# Minibinder substitutions against a Bacteroidota four helix bundle protein

The target is a four helix bundle protein from Bacteroidota, possibly one domain of it.

Target sequence: MATIQSFEDLKVWQKSRILCNEIFDLITTGKFSKDFALVDQINKSSGSVMDNIAEGFGRMGNKEFINFLTYTYGSALECKSQLYRALDRKYMSKEKSEELFDLIEEIKKMTNALISYLGHSDLKGQKFKVRDNKKG

Starting binder: DEEEEKLRKILEKYVLIFIVLWAVFGFTEEELIKLFKKVSDSLDEEGLKIFVEIVKEFEKEIQ

Backbone model:
């Protein structure tokens, strides 16, 4: 675990993947599946959370990665807003909505933390090496 | 002074490492608290004040 070599290694991406799977399960069953306009919107916004992390990771330099992480943050907010509409339309239980809101909040905070790290880092080409604590 | 600034830079690196451990490697709050305690146990009162100050600065930035 000296380096991160692919976007699949990023915890924030893995959490976003979980979000996308949860959204898929919601939009393919019950009343939610018949609300075609909302289904289309939330499928796109949740996918953008996940995909912008992967695309930003593939770009050169911290500034470009930060730009894409900003898109992830915005897409997470959009997805949350759409989940409020799903909740109001009774497409999911209150308990399920709280689970998804917590997951989205975690993704948002992780995304902001990563943006902060990249803004303070000058580790070109070695974005995520963790130093030995012994060195200080 | 110079020694305080050297300590501040070291502690800033630790906080950046904690951020990576959380957001990239998925360390839990409990795991991060254990690491924070290991670093803070090696600090005197002034060092601990600096460490807490740096943590608060980063918490504001990432909220």
């Amino acid at each position: 675990m000296a380096t991160i070599q692919s976007f699949e290694d990023l915890k924030v991406w893995q959490k976003s993947r979980i979000l996308c799977n949860e959204i898929f399960d919601l939009i393919t069953t019950g009343k939610f599946s018949k609300d075609f306009a909302l289904v289309d919107q939330i499928n796109k916004s949740s996918g953008s959370v996940m995909d912008n992390i992967a695309e930003g990771f593939g770009r050169m330099g911290n500034k470009e990665f930060i730009n894409f992480l900003t898109y992830t943050y915005g897409s997470a907010l959009e997805c949350k807003s759409q989940l409020y509409r799903a909740l109001d339309r009774k497409y999911m239980s209150k308990e399920k909505s709280e689970e998804l809101f917590d997951l989205i909040e975690e993704i948002k905070k992780m995304t902001n933390a990563l943006i902060s790290y990249l803004g303070h880092s000058d580790l070109k080409g070695q974005k995520f090496k963790v130093r030995d604590n012994k060195k200080g | 002074d110079e020694e305080e600034e050297k300590l501040r830079k070291i502690l800033e690196k630790y906080v950046l490492i904690f951020i990576v451990l959380w957001a990239v490697f998925g360390f839990t709050e409990e795991e991060l608290i254990k690491l924070f305690k290991k670093v803070s146990d090696s600090l005197d009162e002034e060092g601990l004040k600096i460490f807490v100050e740096i943590v608060k600065e980063f918490e504001k930035e990432i909220q």

Every structure and outcome here is a computational prediction, and none comes from a laboratory measurement.

1. Glu61Met + Ile62Leu. In the binder's third helix, Glu61 hydrogen-bonds to target Ser116, and Ile62 rests on target Asn112 and Ala113. Against the starting design, this pair likely loses on binding. The variant cannot be placed reliably on the target. Methionine gives up the carboxylate and leucine branches differently, so either could be responsible.

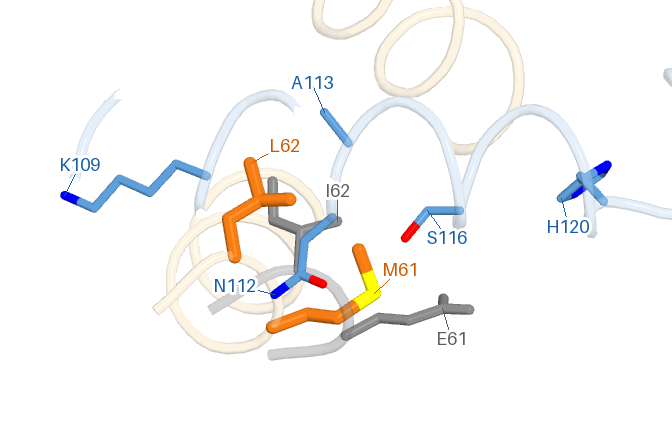
Ile62Leu and Glu61Met near target Asn112, Ala113 and Ser116, with old side chains gray, new ones orange and target residues blue. Each close-up shows one of several predicted models, with close polar atoms joined by dashes; the text goes by what most predictions agree on, which may be fewer bonds.

2. Phe25Tyr + Phe27Tyr. Phe25, in the first helix, lies against target Met1, Ile4 and Val130, while loop residue Phe27 has no lasting target contact. In a word, predicted binding is better, and this becomes the running best. Tyr25 keeps Met1 and Ile4, trades Val130 for Ala2 and hydrogen-bonds to the Ala2 backbone. That bond is a plausible source of the gain, since Tyr27 stays uninvolved.

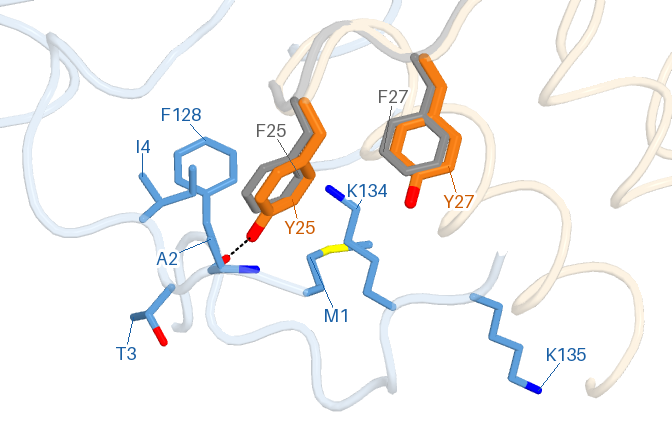
Phe25Tyr and Phe27Tyr, with target Met1, Ala2, Thr3 and Ile4.

3. Ile17Asp + Trp22Tyr. In the first helix, Ile17 grazes target Val130, and Trp22 covers target Lys109, Met110 and Ala113. Against the running best, the variant ties on predicted affinity and is not kept. Tyr22 covers the same patch, Asp17 makes no lasting contact, and binder Val20 picks up target Phe128. A single ring seems sufficient at position 22.

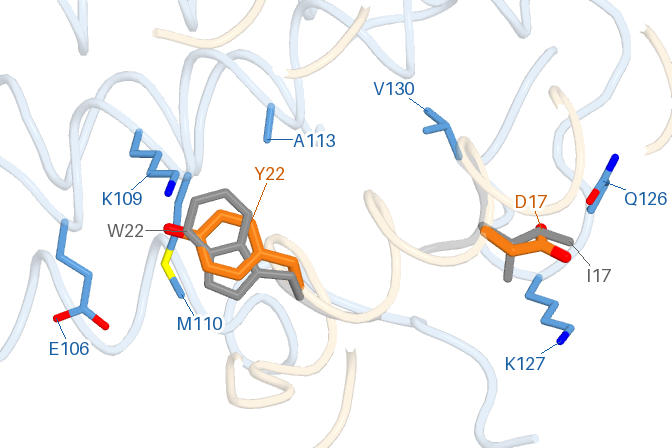
Trp22Tyr and Ile17Asp, with target Lys109, Met110, Ala113 and Val130.

4. Ile19Leu + Trp22Phe + Tyr25Phe + Tyr27Phe. Ile19 touches target Ala113, Trp22 covers its three-residue patch, Tyr25 bonds to target Ala2, and Tyr27 is free of the target. Against the running best, this set likely wins on binding, and all four are carried forward. Leu19 extends to target Ser116 and Tyr117, and Phe22 keeps the tryptophan's partners. Phe25 loses the hydrogen bond and target Met1, which binder Leu21 also releases. Closer packing along the target helix may outweigh these losses, though no substitution is isolated.

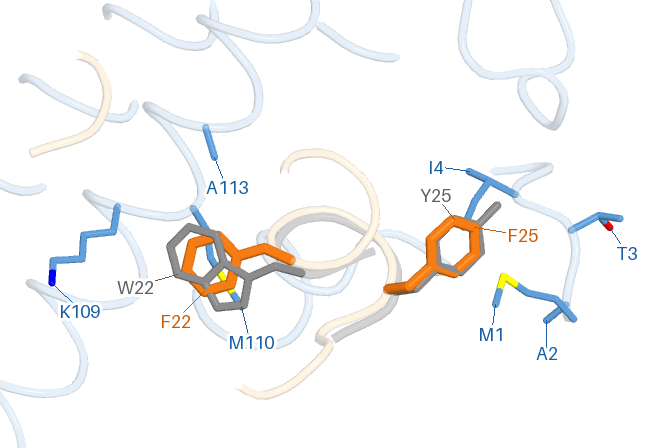
Tyr25Phe and Trp22Phe, with target Ala2, Ile4, Lys109, Met110 and Ala113.

5. Leu19Glu + Ala23Val + Phe25Gly + Ile62Phe. Leu19 spans target Ala113, Ser116 and Tyr117. Ala23 sits on target Met110 and shares a backbone hydrogen bond with target Val12. Phe25 touches target Ala2 and Ile4, and Ile62 target Asn112 and Ala113. The short verdict on predicted binding is much worse. No dependable pose emerges. A charge on a largely nonpolar surface, a lost ring and added bulk at two sites could each contribute.

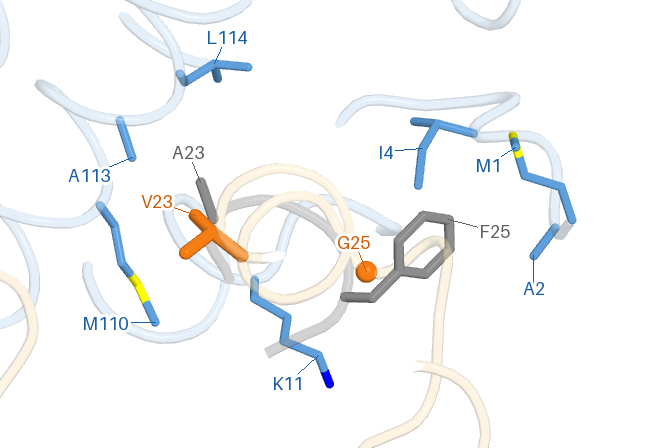
Ala23Val and Phe25Gly, with target Ala2, Ile4, Met110 and Ala113.

6. Leu21Glu + Val24Thr. Leu21 has no lasting target contact, while Val24 nestles among target Ile4, Leu10 and Phe128 and bonds backbone to backbone with target Lys11. Against the running best, the variant loses heavily on predicted affinity. Its placement is uncertain. Threonine is shaped like valine but would bring a hydroxyl into a hydrophobic pocket, a likely cost that cannot be separated from the new charge at 21.

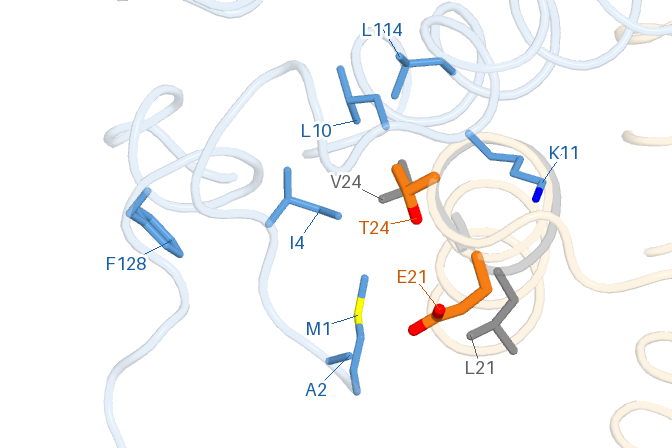
Val24Thr and Leu21Glu, with target Ile4, Leu10, Lys11 and Phe128.

7. Leu19Phe + Gln63Asn. Leu19 contacts target Ala113, Ser116 and Tyr117, and the terminal Gln63 brushes target Lys109 and Asn112. Against the running best, the pair likely loses on binding. Phe19 no longer reaches Tyr117, and Asn63 brushes only Lys109. A rigid ring may follow this helix surface less well than leucine does.

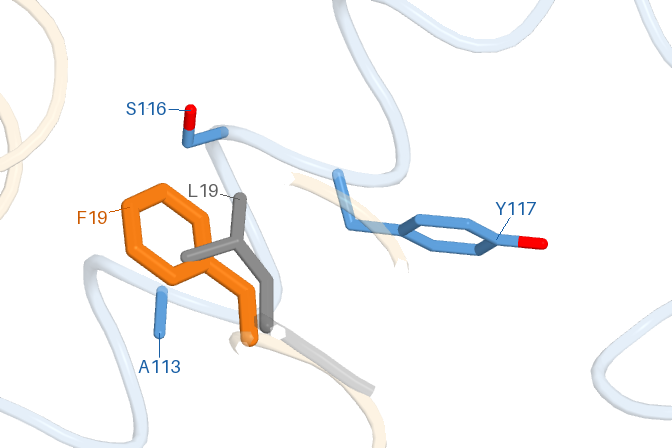
Leu19Phe, with target Ala113, Ser116 and Tyr117.

8. Phe22Ala + Phe25Tyr. Phe22 covers target Lys109, Met110 and Ala113, and Phe25 meets target Ala2 and Ile4. Summed up, the binding prediction is far worse. Ala22 only skims Met110. Tyr25 regains the Ala2 hydrogen bond and target Met1, binder Leu21 also reaches Met1, and the Ile62 backbone bonds to target Asn112. Since these gains do not rescue the design, the missing ring at 22 is the probable cause.

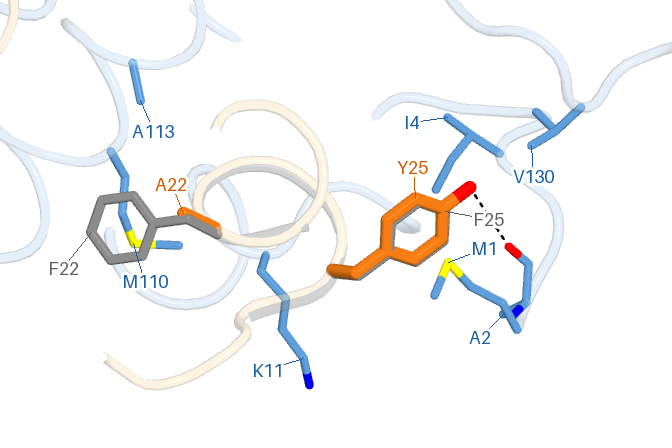
Phe25Tyr and Phe22Ala, with target Met1, Ala2, Ile4, Met110 and Ala113.

9. Leu16Asn + Phe58Leu. Leu16, in the first helix, lies against target Tyr117 and His120, and Phe58, in the third, also meets His120. Against the running best, the variant loses by a wide margin on predicted affinity. Asn16 retains only Tyr117, and Leu58 merely grazes target Ser116 and His120. The histidine ring loses its nonpolar cover from both helices, which probably explains the drop.

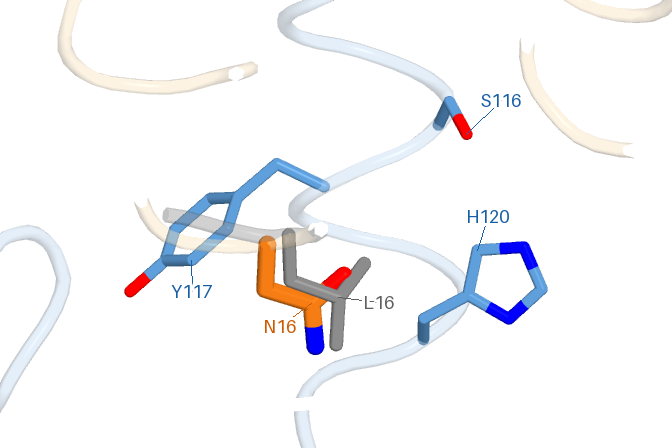
Leu16Asn, with target Ser116, Tyr117 and His120.

10. Leu19Val + Phe22Arg + Phe58Ser + Gln63His. Leu19, Phe22 and Phe58 line the target helix between Lys109 and His120, which Gln63 only brushes. Against the running best, this set likely loses badly on binding. The pose is too uncertain to interpret. Two rings disappear, and Arg22 would bring a positive charge near target Lys109, but the effects cannot be separated.

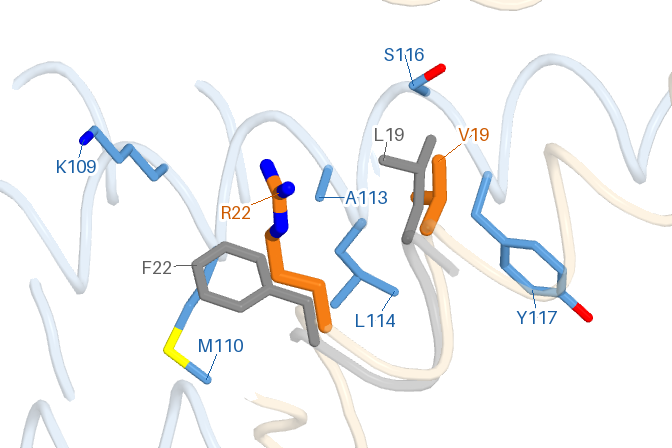
Leu19Val and Phe22Arg, with target Lys109, Met110, Ala113 and Tyr117.

11. Val20Ile + Ala23Val. Val20 touches target Tyr117, while Ala23 sits on target Met110 and bonds to the target Val12 backbone. Put briefly, predicted binding is much worse. Ile20 adds target Phe128. Val23 adds target Ala113 and Leu114, but its backbone bond moves to target Lys11. Binder Val24 loses its own Lys11 bond and target Leu10, and binder Leu19 loses Ala113. Extra bulk at 23 probably shifts the backbone pairing, so new contacts come at the neighbors' expense.

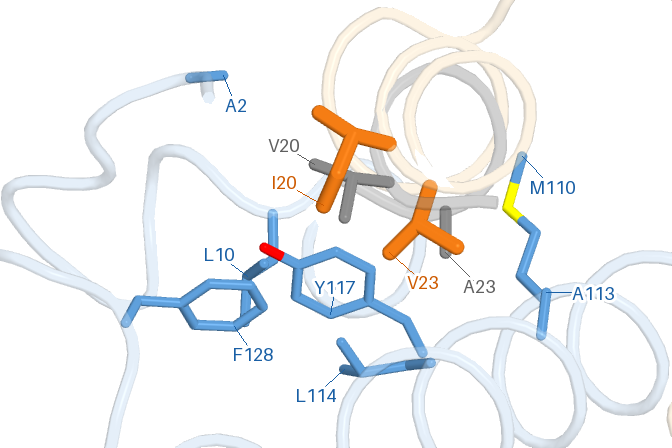
Ala23Val and Val20Ile, with target Leu10, Met110, Leu114, Tyr117 and Phe128.

12. Phe25His + Phe58Gln. Phe25 touches target Ala2 and Ile4, and Phe58 target His120. Against the running best, the variant loses substantially on predicted affinity. His25 contacts target Met1 and Ile4, Gln58 leaves His120 to hydrogen-bond with target Ser116, and the binder Ile62 backbone bonds to target Asn112. These polar links apparently cannot replace the packing of two phenyl rings.

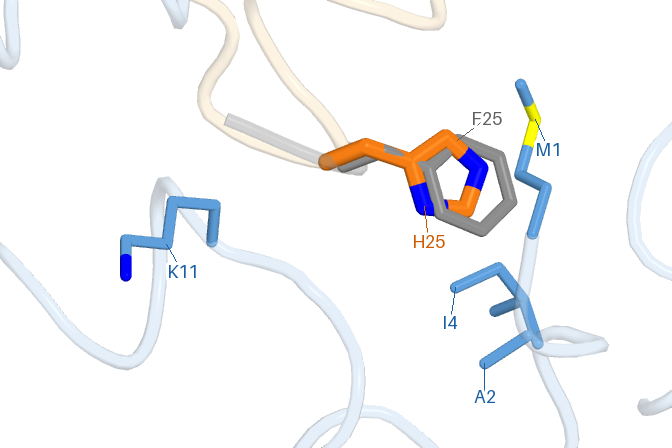
Phe25His, with target Met1, Ala2, Ile4 and Lys11.

13. Phe27Leu + Ile62Leu. Phe27 has no lasting target contact, and Ile62 rests on target Asn112 and Ala113. Against the running best, the pair likely loses heavily on binding. Leu27 stays off the target, while Leu62 trades Ala113 for target Ile115 and Ser116. Binder Glu61 loses its Ser116 hydrogen bond and meets target His120, and binder Glu29 gains a salt bridge to target Lys109. The third helix seems to shift, though the contacts do not show which substitution drives this.

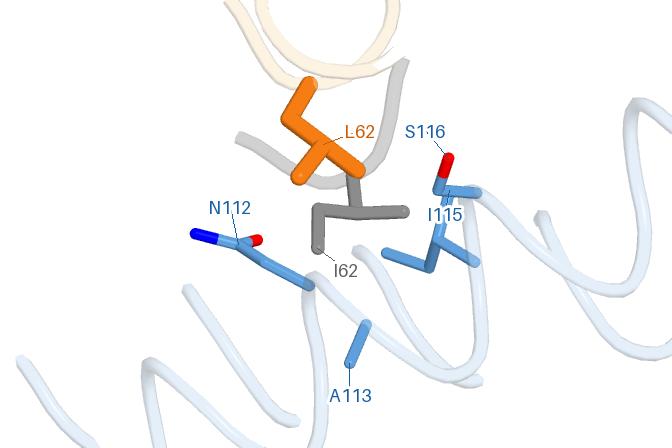
Ile62Leu, with the old binder laid onto the new pose, near target Asn112, Ala113, Ile115 and Ser116.

14. Leu19His + Phe22Asp + Ala23Phe + Phe58Thr. Leu19, Phe22 and Ala23 cover the target helix around Met110 and Ala113, and Phe58 meets target His120. The verdict on expected binding is far worse. No trustworthy complex is found. Three hydrophobic residues turn polar and a ring enters the close-fitting position 23, any of which could disrupt the interface.

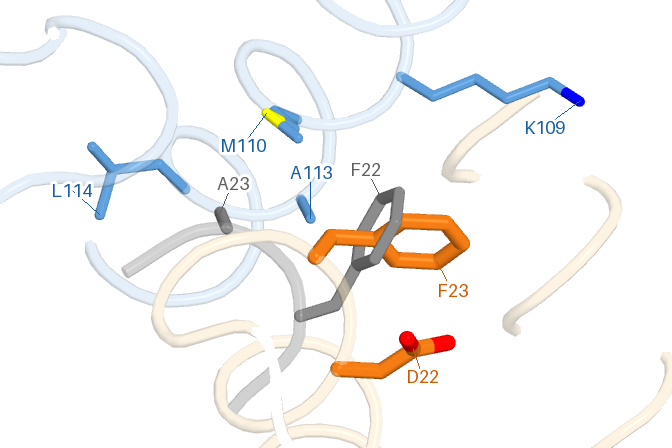
Ala23Phe and Phe22Asp, with target Lys109, Met110, Ala113 and Leu114.

15. Leu21Phe + Phe25Leu + Glu61Tyr + Ile62Val. Leu21 has no lasting contact, Phe25 touches target Ala2 and Ile4, Glu61 bonds to target Ser116, and Ile62 meets target Asn112 and Ala113. Against the running best, the variant loses sharply on predicted affinity. Its position on the target is unresolved, so contacts offer no explanation, but hydrophobicity alone appears insufficient.

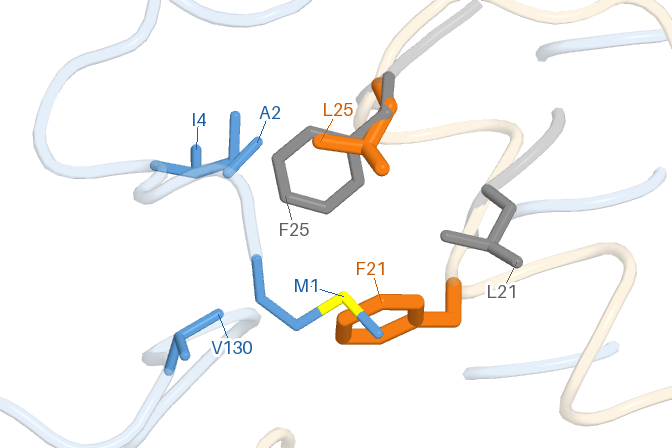
Phe25Leu and Leu21Phe, with target Met1, Ala2, Ile4 and Val130.

16. Val20Phe + Phe25Tyr. Val20 touches only target Tyr117, and Phe25 target Ala2 and Ile4. Against the running best, this pair likely wins on binding, and both are carried forward. Phe20 bridges target Tyr117, Phe128 and Val130, while Tyr25 restores target Met1 and the Ala2 hydrogen bond. Binder Leu21 gains Met1 and the Ile62 backbone bonds to target Asn112, although Leu19 lets go of target Ser116 and Tyr117. The ring at 20 probably fills hydrophobic space beyond valine's reach, but the two substitutions share the credit.

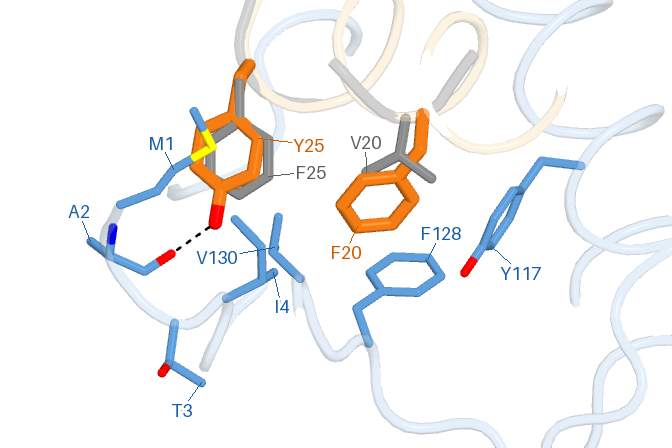
Phe25Tyr and Val20Phe, with target Met1, Ala2, Ile4, Tyr117, Phe128 and Val130.

17. Tyr14Phe + Leu21Val + Phe22Tyr + Ile62Leu. Tyr14, in the first helix, touches target Lys135, and Leu21 target Met1. Phe22 covers target Lys109, Met110 and Ala113, and Ile62 meets target Asn112 and Ala113. In a word, predicted binding is worse. Phe14 loses Lys135, while Val21 and Tyr22 keep their partners. Leu62 retains its backbone bond to Asn112 but packs against Lys109 and Ala113, and binder Leu19 regains target Ser116. These modest changes do not identify a cause, although every variant with Leu62 fares worse.

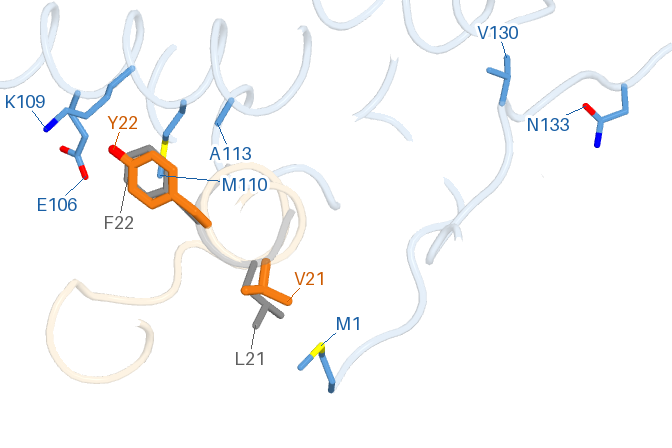
Phe22Tyr and Leu21Val, with target Met1, Lys109, Met110 and Ala113.

The overall best is the trial 16 design, which differs from the start by Ile19Leu + Val20Phe + Trp22Phe + Phe25Tyr. It is predicted to bind far better than the start, with a confidently modelled interface.

Final binder: DEEEEKLRKILEKYVLIFLFLFAVYGFTEEELIKLFKKVSDSLDEEGLKIFVEIVKEFEKEIQ

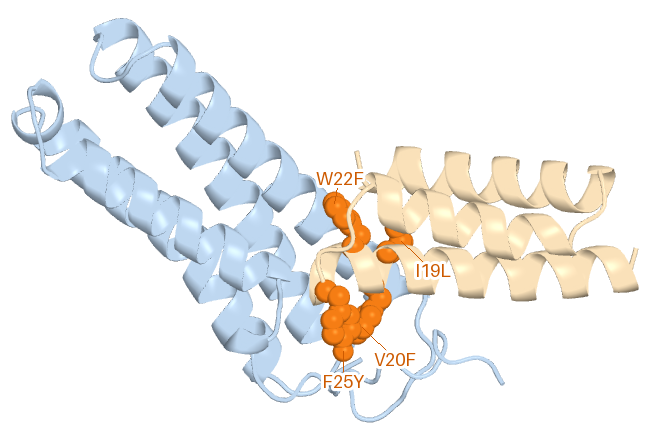
The whole final complex, with the target pale blue, the binder pale orange and side chains that differ from the start as orange spheres.

The predictions favor a mostly hydrophobic first helix, though substitutions were always tested together, so individual preferences are inferred. Binder position 22 wants an aromatic ring over target Lys109, Met110 and Ala113. Leucine suits 19, beside target Ala113, and phenylalanine suits 20, against target Tyr117, Phe128 and Val130. Small Ala23 and nonpolar Val24 preserve the backbone bonds to target Val12 and Lys11. Position 25 takes phenylalanine or tyrosine, the latter adding a bond to the target Ala2 backbone.

The predictions also favor keeping binder Leu16 and Phe58 around target His120, Glu61 at target Ser116, and Ile62 at target Asn112 and Ala113. They argue against bulk at 23, leucine at 62, loss of the rings at 22, 25 or 58, and polar or charged replacements for the main hydrophobic contacts, even where these add a hydrogen bond.